Interviewer: What surface does this minibinder cover on its target, a restriction endonuclease from Salegentibacter?

Target, possibly one domain of the enzyme: MVITRKKTLASSTLFPTEQSEVKPDEIFQDIFQSGNKKNPIKPLSIYDVDNLNPRLFEAFVAALYAKQGYQVYLTPFANDKGVDIVALNSQNNYLIQAKQSQSTVSNDAIQEVFTSKNYYSSHFSEDFQMTVLTNNKFGGSAKTLATSTNVELLDKDNLHSLLNEFPVSIKEVHQHEAQRLKRI

Starting binder: MSEEQREDFYSIFELLQLRLMALANRVERYRETGDPKTGREVEESLEAAEETLEEFLEEVEEILESQ

The two are predicted to dock like this:
């Protein structure tokens, strides 16, 4: 039996992250199990992603590439080297700038990853493709610069498609944040 | 409360916060545009928030029962 509640809300600030029903018949069906009976935490939707803080957005992107099968490295937060995620596999290696934005992304993100490519190629002894990924869209100047610098642009529509194919939960985001590098 | 229960509690609570913020954003967009697409986005966000609220309340009940 599910009890409907009218006022059960906790304060939205009750448990901030610093840097993070069961239908009636489903409840009844679980009553005879011992141990952990909880449903998995649902994956993030494209709408949820808009409200991650910048640190967690980067960890979200790291989780997304890990779900695709890449070995990922999440760089130190506020890293001056212009790359948030390094993603490696047997066929392709990526340097990714993750840009969470409430507005159209300008060319700054493209410039940051582009100027950092040689550092990362030397540091990892690998050749890299450069990517900027956003929850928003790219402006005309950003698209022009990306073409001339051979930087891949993944916008909100691309991100939505990736998230549909490779679901990521908030728990996985925190798992990747916990593995963030202290130095690179 | 076990460490696993603590982690689940915080994870579900955080997801609920994100979904309430997403719902508020979609409601504001619908108030501005009034079109059927933004209305459907409100409905999707509302359903997601309701589901996560139910999961959060179940977690709270489990914590209360374990004391």
């Amino acid at each position: 039996m599910v009890i409907t509640r009218k006022k059960t809300l906790a304060s939205s600030t009750l448990f901030p992250t610093e840097q993070s029903e069961v239908k009636p018949d489903e409840i009844f069906q679980d009553i005879f199990q011992s141990g952990n009976k909880k449903n998995p935490i649902k994956p993030l939707s494209i709408y949820d992603v808009d409200n991650l803080n910048p640190r967690l957005f980067e960890a979200f992107v790291a989780a997304l590439y890990a779900k695709q099968g890449y070995q990922v490295y999440l760089t130190p937060f506020a890293n001056d080297k212009g790359v948030d995620i390094v993603a490696l596999n047997s066929q392709n290696n990526y340097l990714i700038q993750a840009k969470q934005s409430q507005s159209t992304v300008s060319n700054d993100a493209i410039q940051e990853v582009f100027t950092s490519k040689n550092y990362y190629s030397s540091h990892f002894s690998e050749d890299f493709q450069m990517t900027v990924l956003t929850n928003n869209k790219f402006g005309g100047s950003a698209k022009t610069l990306a073409t001339s610098t051979n930087v891949e642009l993944l916008d909100k529509d691309n991100l939505h498609s990736l998230l549909n194919e490779f679901p990521v939960s908030i728990k996985e985001v925190h798992q990747h944040e916990a593995q963030r590098l202290k130095r690179i | 409360m076990s460490e696993e229960q603590r982690e689940d509690f915080y994870s579900i609570f955080e997801l609920l916060q994100l979904r309430l913020m997403a719902l508020a954003n979609r409601v504001e967009r619908y108030r501005e545009t009034g079109d059927p697409k933004t209305g459907r986005e409100v409905e999707e966000s509302l359903e997601a928030a309701e589901e996560t609220l139910e999961e959060f309340l179940e977690e709270v009940e489990e914590i209360l029962e374990s004391q």

Designer: Its two helices cover a lysine-rich target loop around Ile41 and helical patches around Tyr47, Asn51 and His174. All structures and outcomes here are computed, so experiments might show something different.

Interviewer: Could leucine in place of the binder's Glu14, with tyrosine in place of Leu18, cost it some grip?

Designer: Yes, the predicted grip loosens greatly. Glu14 lies against target Ile170 and hydrogen-bonds to His174, while Leu18 rests on target Asn51 and Leu52. The mutant cannot be placed reliably, perhaps because leucine cannot make that bond or tyrosine is too bulky.

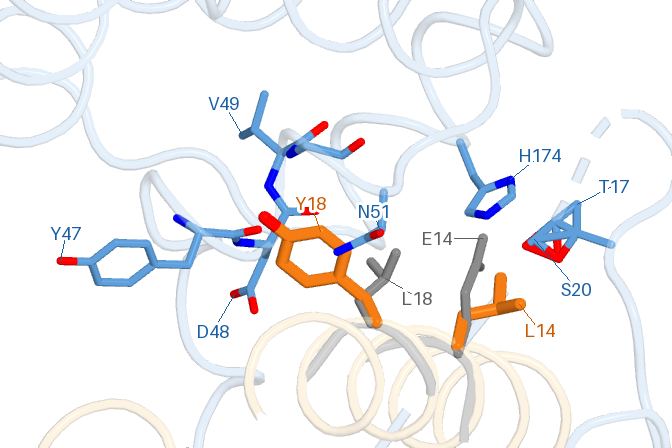
Leucine in place of Glu14 and tyrosine in place of Leu18 on the earlier pose, with old side chains gray, new ones orange and target residues, including Asn51 and His174, blue. In every panel, a dashed line is a polar contact in that particular model; the description keeps to bonds found in a majority of the models.

Interviewer: How does valine in place of Ser11, with glycine in place of Glu54, compare with the running best?

Designer: It probably matches it, so the start stays. Valine settles against target Ile41, which serine only grazes, and in a shifted pose binder Leu18 reaches target Ile170, without evident benefit. Position 54 has no lasting contact either way.

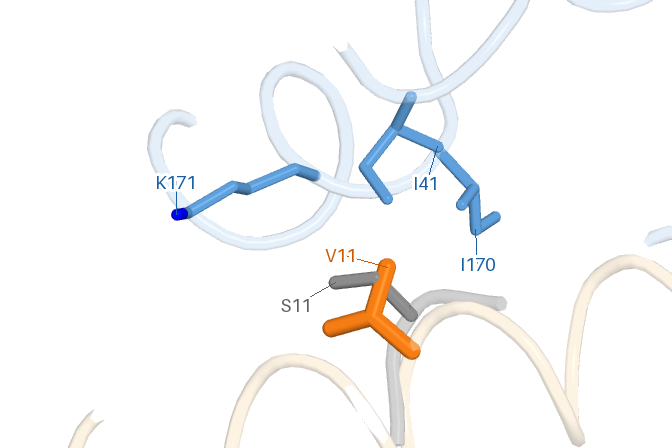
Valine in place of Ser11, near target Ile41, Ile170 and Lys171.

Interviewer: Is tyrosine in place of Gln5, with histidine in place of Glu14, a gain or a loss?

Designer: A predicted loss. Gln5 only brushes target Lys38, so I suspect the removal of Glu14, the partner of target His174. The mutant has no dependable pose to check that against.

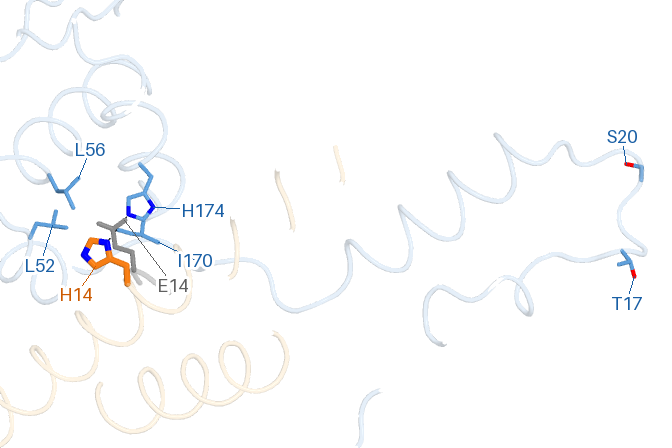
Histidine in place of Glu14, near target Ile170 and His174.

Interviewer: Could serine in place of Gln17 loosen the grip?

Designer: No, the modelled grip stays about the same, and Gln17 remains. The pose moves, but neither side chain steadily touches the target.

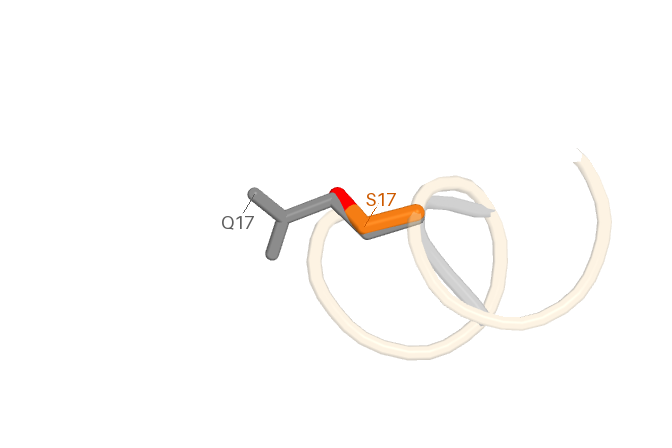
Serine in place of Gln17, with the old binder overlaid on the new pose and no target residue nearby.

Interviewer: Evaluate serine in place of Phe13, with aspartate in place of Glu55.

Designer: This mutant probably outperforms the running best, and replaces it. Asp55 forms a salt bridge with target Lys42, which Glu55 hardly touches. As the pose shifts, binder Glu51 loses its bridge to that lysine and binder Glu58 hydrogen-bonds to target Asn39. The shorter acid may suit this loop, though Ser13 could contribute despite lacking steady contact, like Phe13.

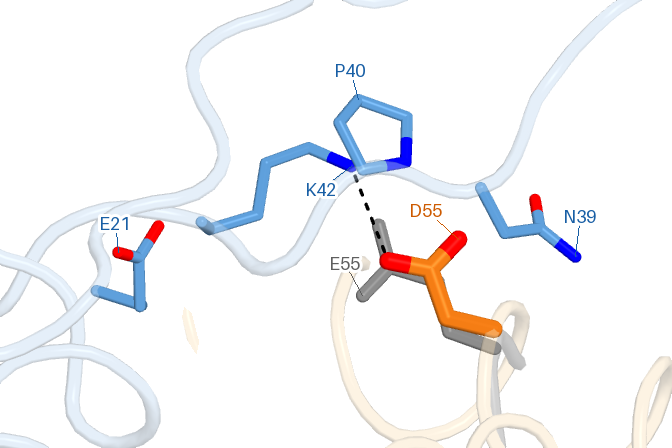
Aspartate in place of Glu55, near target Asn39 and Lys42.

Interviewer: Is serine in place of Leu18, with glutamate in place of Arg19, a gain or a loss?

Designer: A large predicted loss, with no trustworthy pose. Arg19 hydrogen-bonds to the target's Pro43 backbone and pairs with its Asp48. Glutamate would likely repel that acid, while serine offers little of leucine's packing against target Asn51 and Leu52.

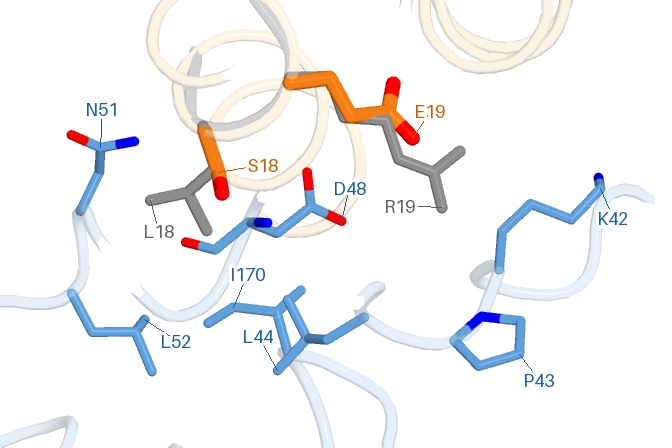
Serine in place of Leu18 and glutamate in place of Arg19 on the earlier pose, near target Pro43, Asp48 and Leu52.

Interviewer: Could valine in place of Ile12 cost some grip?

Designer: No, the predicted grip tightens, and valine is kept. Both side chains rest on target Ile41, so the contacts leave the gain unexplained.

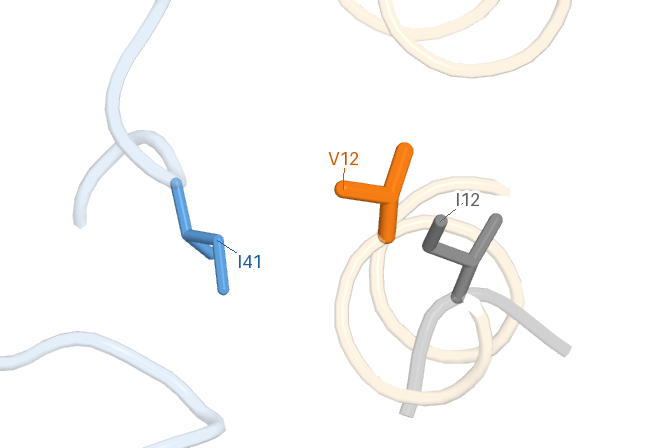
Valine in place of Ile12, beside target Ile41.

Interviewer: How does proline in place of Arg19, with valine in place of Leu57, compare?

Designer: It probably falls far below the running best, and its placement is uncertain. Proline cannot bridge to target Asp48 and may distort the first helix. Shortening Leu57, which leans on target Arg5, could also matter.

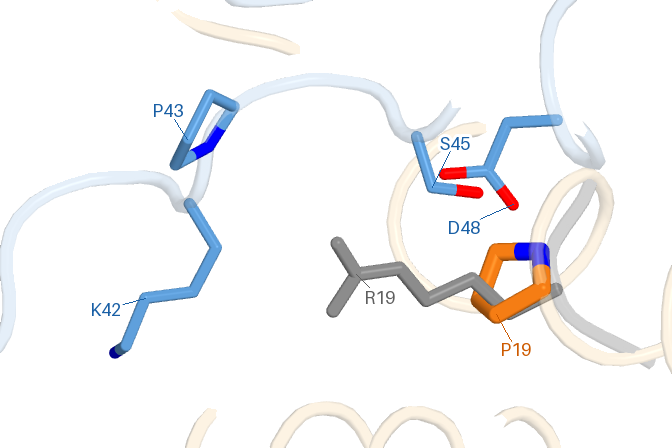
Proline in place of Arg19 on the earlier pose, near target Pro43 and Asp48.

Interviewer: Is phenylalanine in place of Glu41, with glutamine in place of Glu54, a gain or a loss?

Designer: Seemingly a large loss in predicted binding. Glu41 lies against target Tyr47; phenylalanine does not, and binder Glu44 loses its hydrogen bond to that tyrosine. Position 54 gives up only glancing contact with target Thr4 and Arg5, so the disruption at Tyr47 seems the likelier cause.

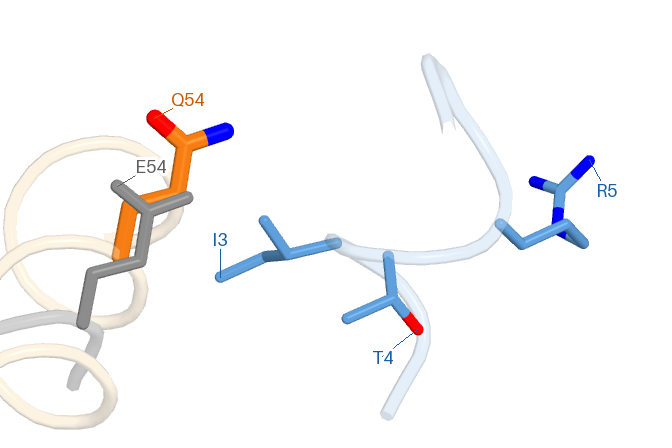
Glutamine in place of Glu54, near target Thr4 and Arg5.

Interviewer: Could alanine in place of Met21 weaken the hold?

Designer: No, the computed hold is much as before, and Met21 stays. Both touch target Asn51, suggesting that a long side chain is unnecessary.

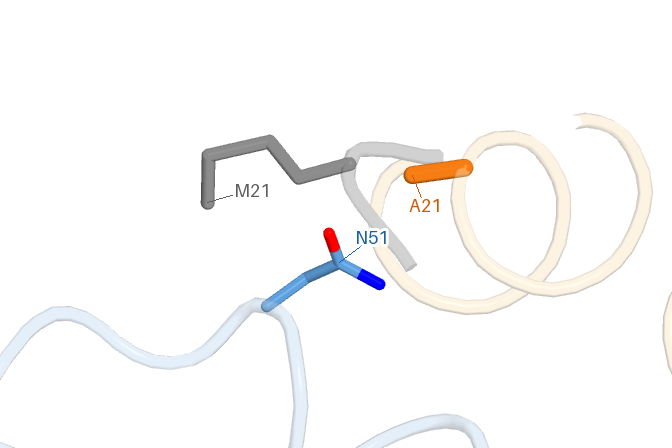
Alanine in place of Met21, beside target Asn51.

Interviewer: Evaluate methionine in place of Glu41, with proline in place of Glu59.

Designer: It probably trails the running best badly, and no reliable pose emerges. Glu59 has no steady contact in the running best, but proline may disturb the second helix, and methionine may fit target Tyr47 less well than glutamate does.

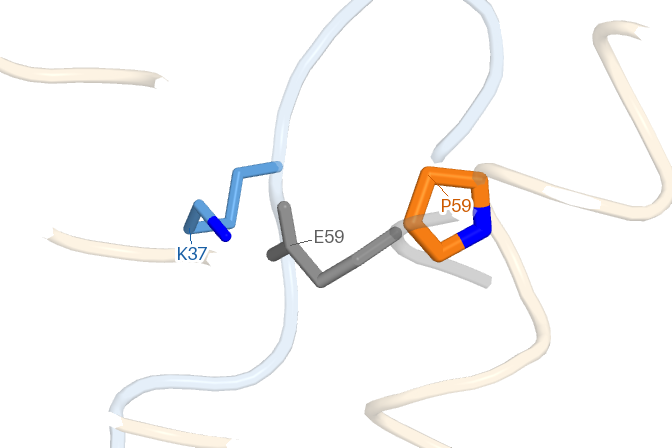
Proline in place of Glu59 on the earlier pose, near target Lys37.

Interviewer: Is asparagine in place of Arg26 a gain or a loss?

Designer: A predicted gain, and it carries forward. Arginine lies on target Tyr47 and bridges to Asp50, whereas asparagine just skims Tyr47. However, binder Leu18 now meets target Asp48, so the smaller residue may let the helix seat better.

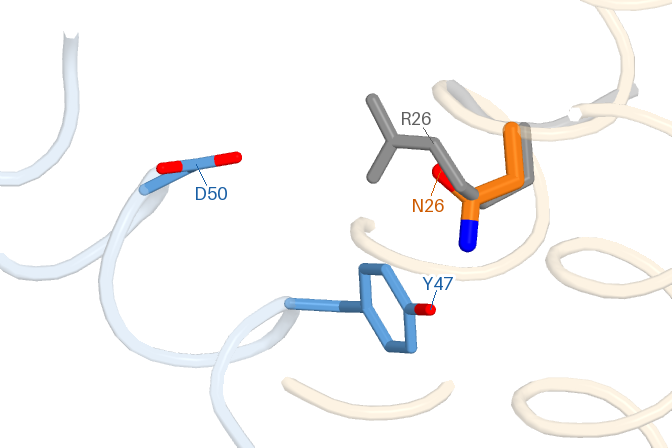
Asparagine in place of Arg26, near target Tyr47 and Asp50.

Interviewer: Could lysine in place of Glu41, with valine in place of Glu59, cost some grip?

Designer: Yes, the expected grip loosens sharply, leaving the pose unresolved. In the running best, Glu41 contacts target Tyr47 and Glu59 pairs with target Lys38. Removing two acids and adding a positive charge plausibly suits this lysine-rich surface poorly.

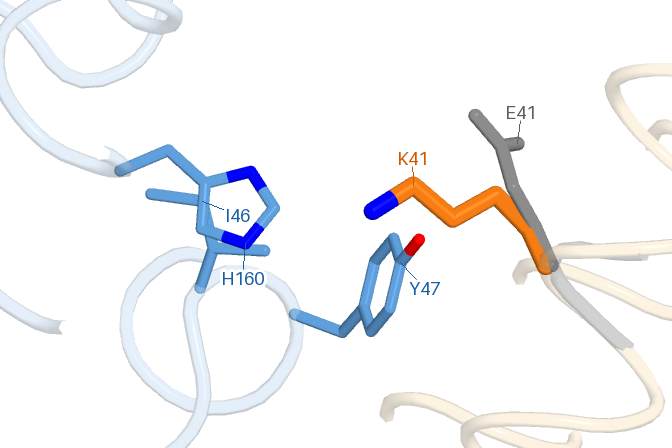
Lysine in place of Glu41 on the earlier pose, near target Ile46 and Tyr47.

Interviewer: How does serine in place of Ala22, with threonine in place of Ser45, compare?

Designer: It probably outperforms the running best, and both mutations are kept. Ser22 retains alanine's contact with target Tyr47, adding hydrogen bonds to the backbones of Tyr47 and Asp48 and the side chains of Asp48 and Asn51. Binder Thr45, a methyl group larger than Ser45, newly reaches Tyr47. Either or both could be responsible.

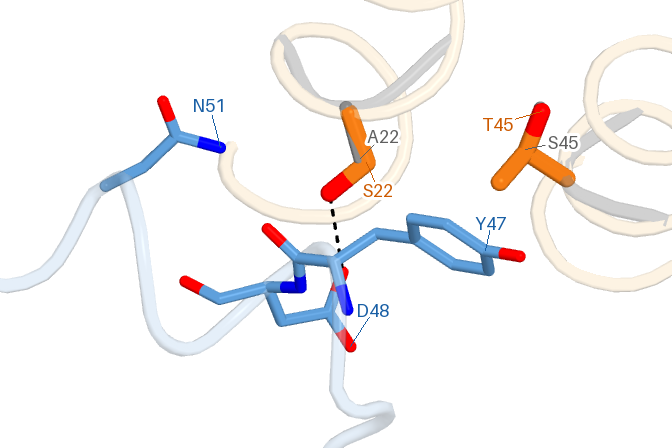
Serine in place of Ala22 and threonine in place of Ser45, near target Tyr47, Asp48 and Asn51, with the old binder overlaid on the new pose.

Interviewer: Is methionine in place of Thr45 a gain or a loss?

Designer: A large computed loss. Methionine still touches target Tyr47, and binder Arg19 gains packing against target Asp48. But Leu18 parts from target Asp48 and Ile170, and Ser22 loses its bond to the Asp48 backbone. The extra bulk may unseat the neighbouring helix.

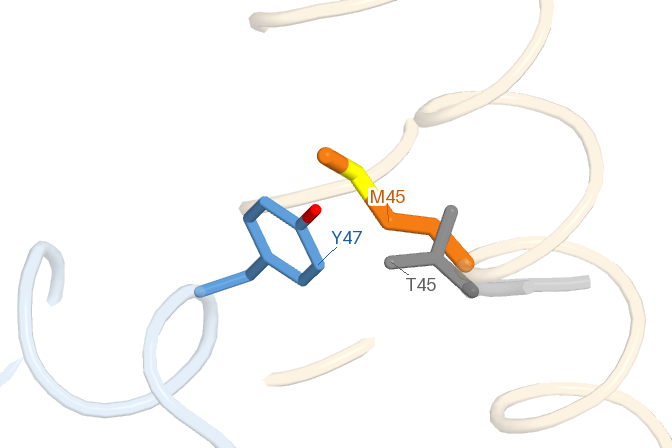
Methionine in place of Thr45, beside target Tyr47.

Interviewer: Could glutamate in place of Met21, with tyrosine in place of Asp55, loosen the grip?

Designer: Yes, the modelled grip is far weaker. Position 21 still meets target Asn51. Tyr55 spreads over target Asn39, Pro40 and Ile41 and bonds to the Asn39 backbone, but forfeits the salt bridge to Lys42. That loss, or a new acid on a helix facing target Asp48, may outweigh the added packing.

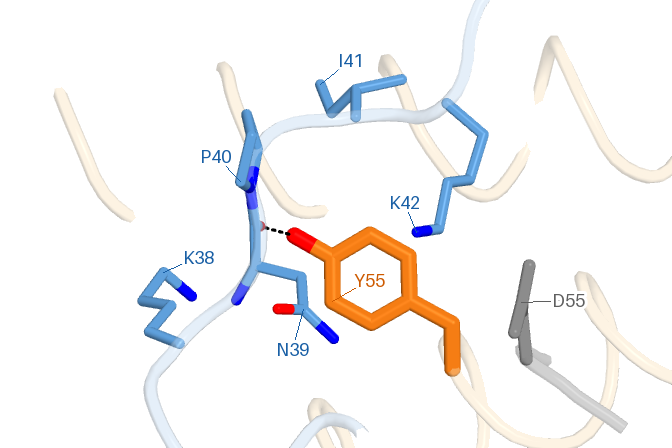
Tyrosine in place of Asp55, near target Asn39, Pro40, Ile41 and Lys42.

Interviewer: Evaluate lysine in place of Glu4, with serine in place of Asp55.

Designer: It probably underperforms the running best. Glu4 grazes target Lys38 and Lys171, whereas lysine brings a like charge close to Lys171. Serine loses aspartate's bonds to target Asn39 and Lys42, and binder Asp8 comes away from target Ile41. Both mutations plausibly worsen the charge match.

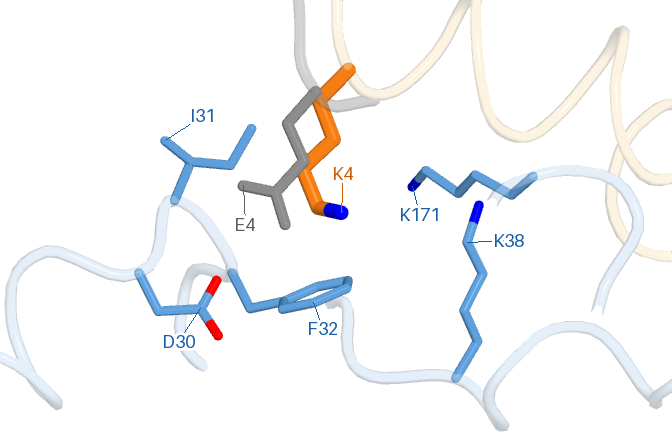
Lysine in place of Glu4, near target Lys38 and Lys171.

Interviewer: Which design ranks best overall?

Designer: The one carrying Val12, Ser13, Ser22, Asn26, Thr45 and Asp55, predicted to be far better than the start: MSEEQREDFYSVSELLQLRLMSLANNVERYRETGDPKTGREVEETLEAAEETLEDFLEEVEEILESQ

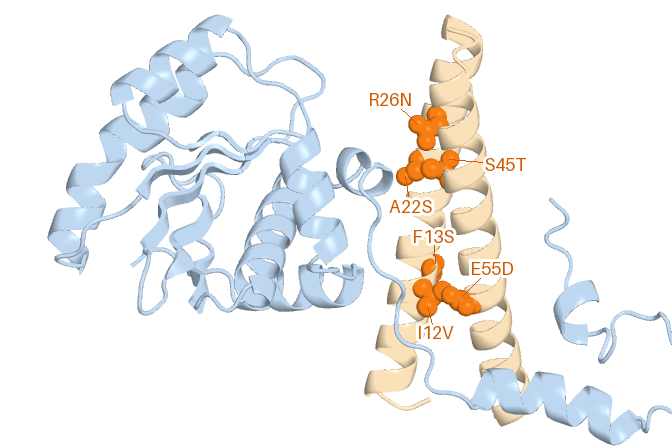
The final complex, with the target pale blue, the binder pale orange and side chains that differ from the start as orange spheres.

Interviewer: What does this target want from a binder?

Designer: On the first helix, the predictions favor acids at 8 and 14 for target Lys171 and His174, leucine at 18 against target Leu52 and Ile170, and arginine at 19 for target Pro43 and Asp48. They prefer the smaller valine at 12 and asparagine at 26.

Around target Tyr47, they favor glutamate at binder position 41 and, as a pair, a small hydrogen-bonding serine at 22 and a compact threonine at 45. A short acid at 55 appears to suit target Asn39 and Lys42.

They argue against methionine at 45 and, less certainly because those mutations come in pairs, against helical prolines, added positive charge near the target's lysines, and replacing binder Glu14, Leu18, Arg19, Glu41 or Asp55.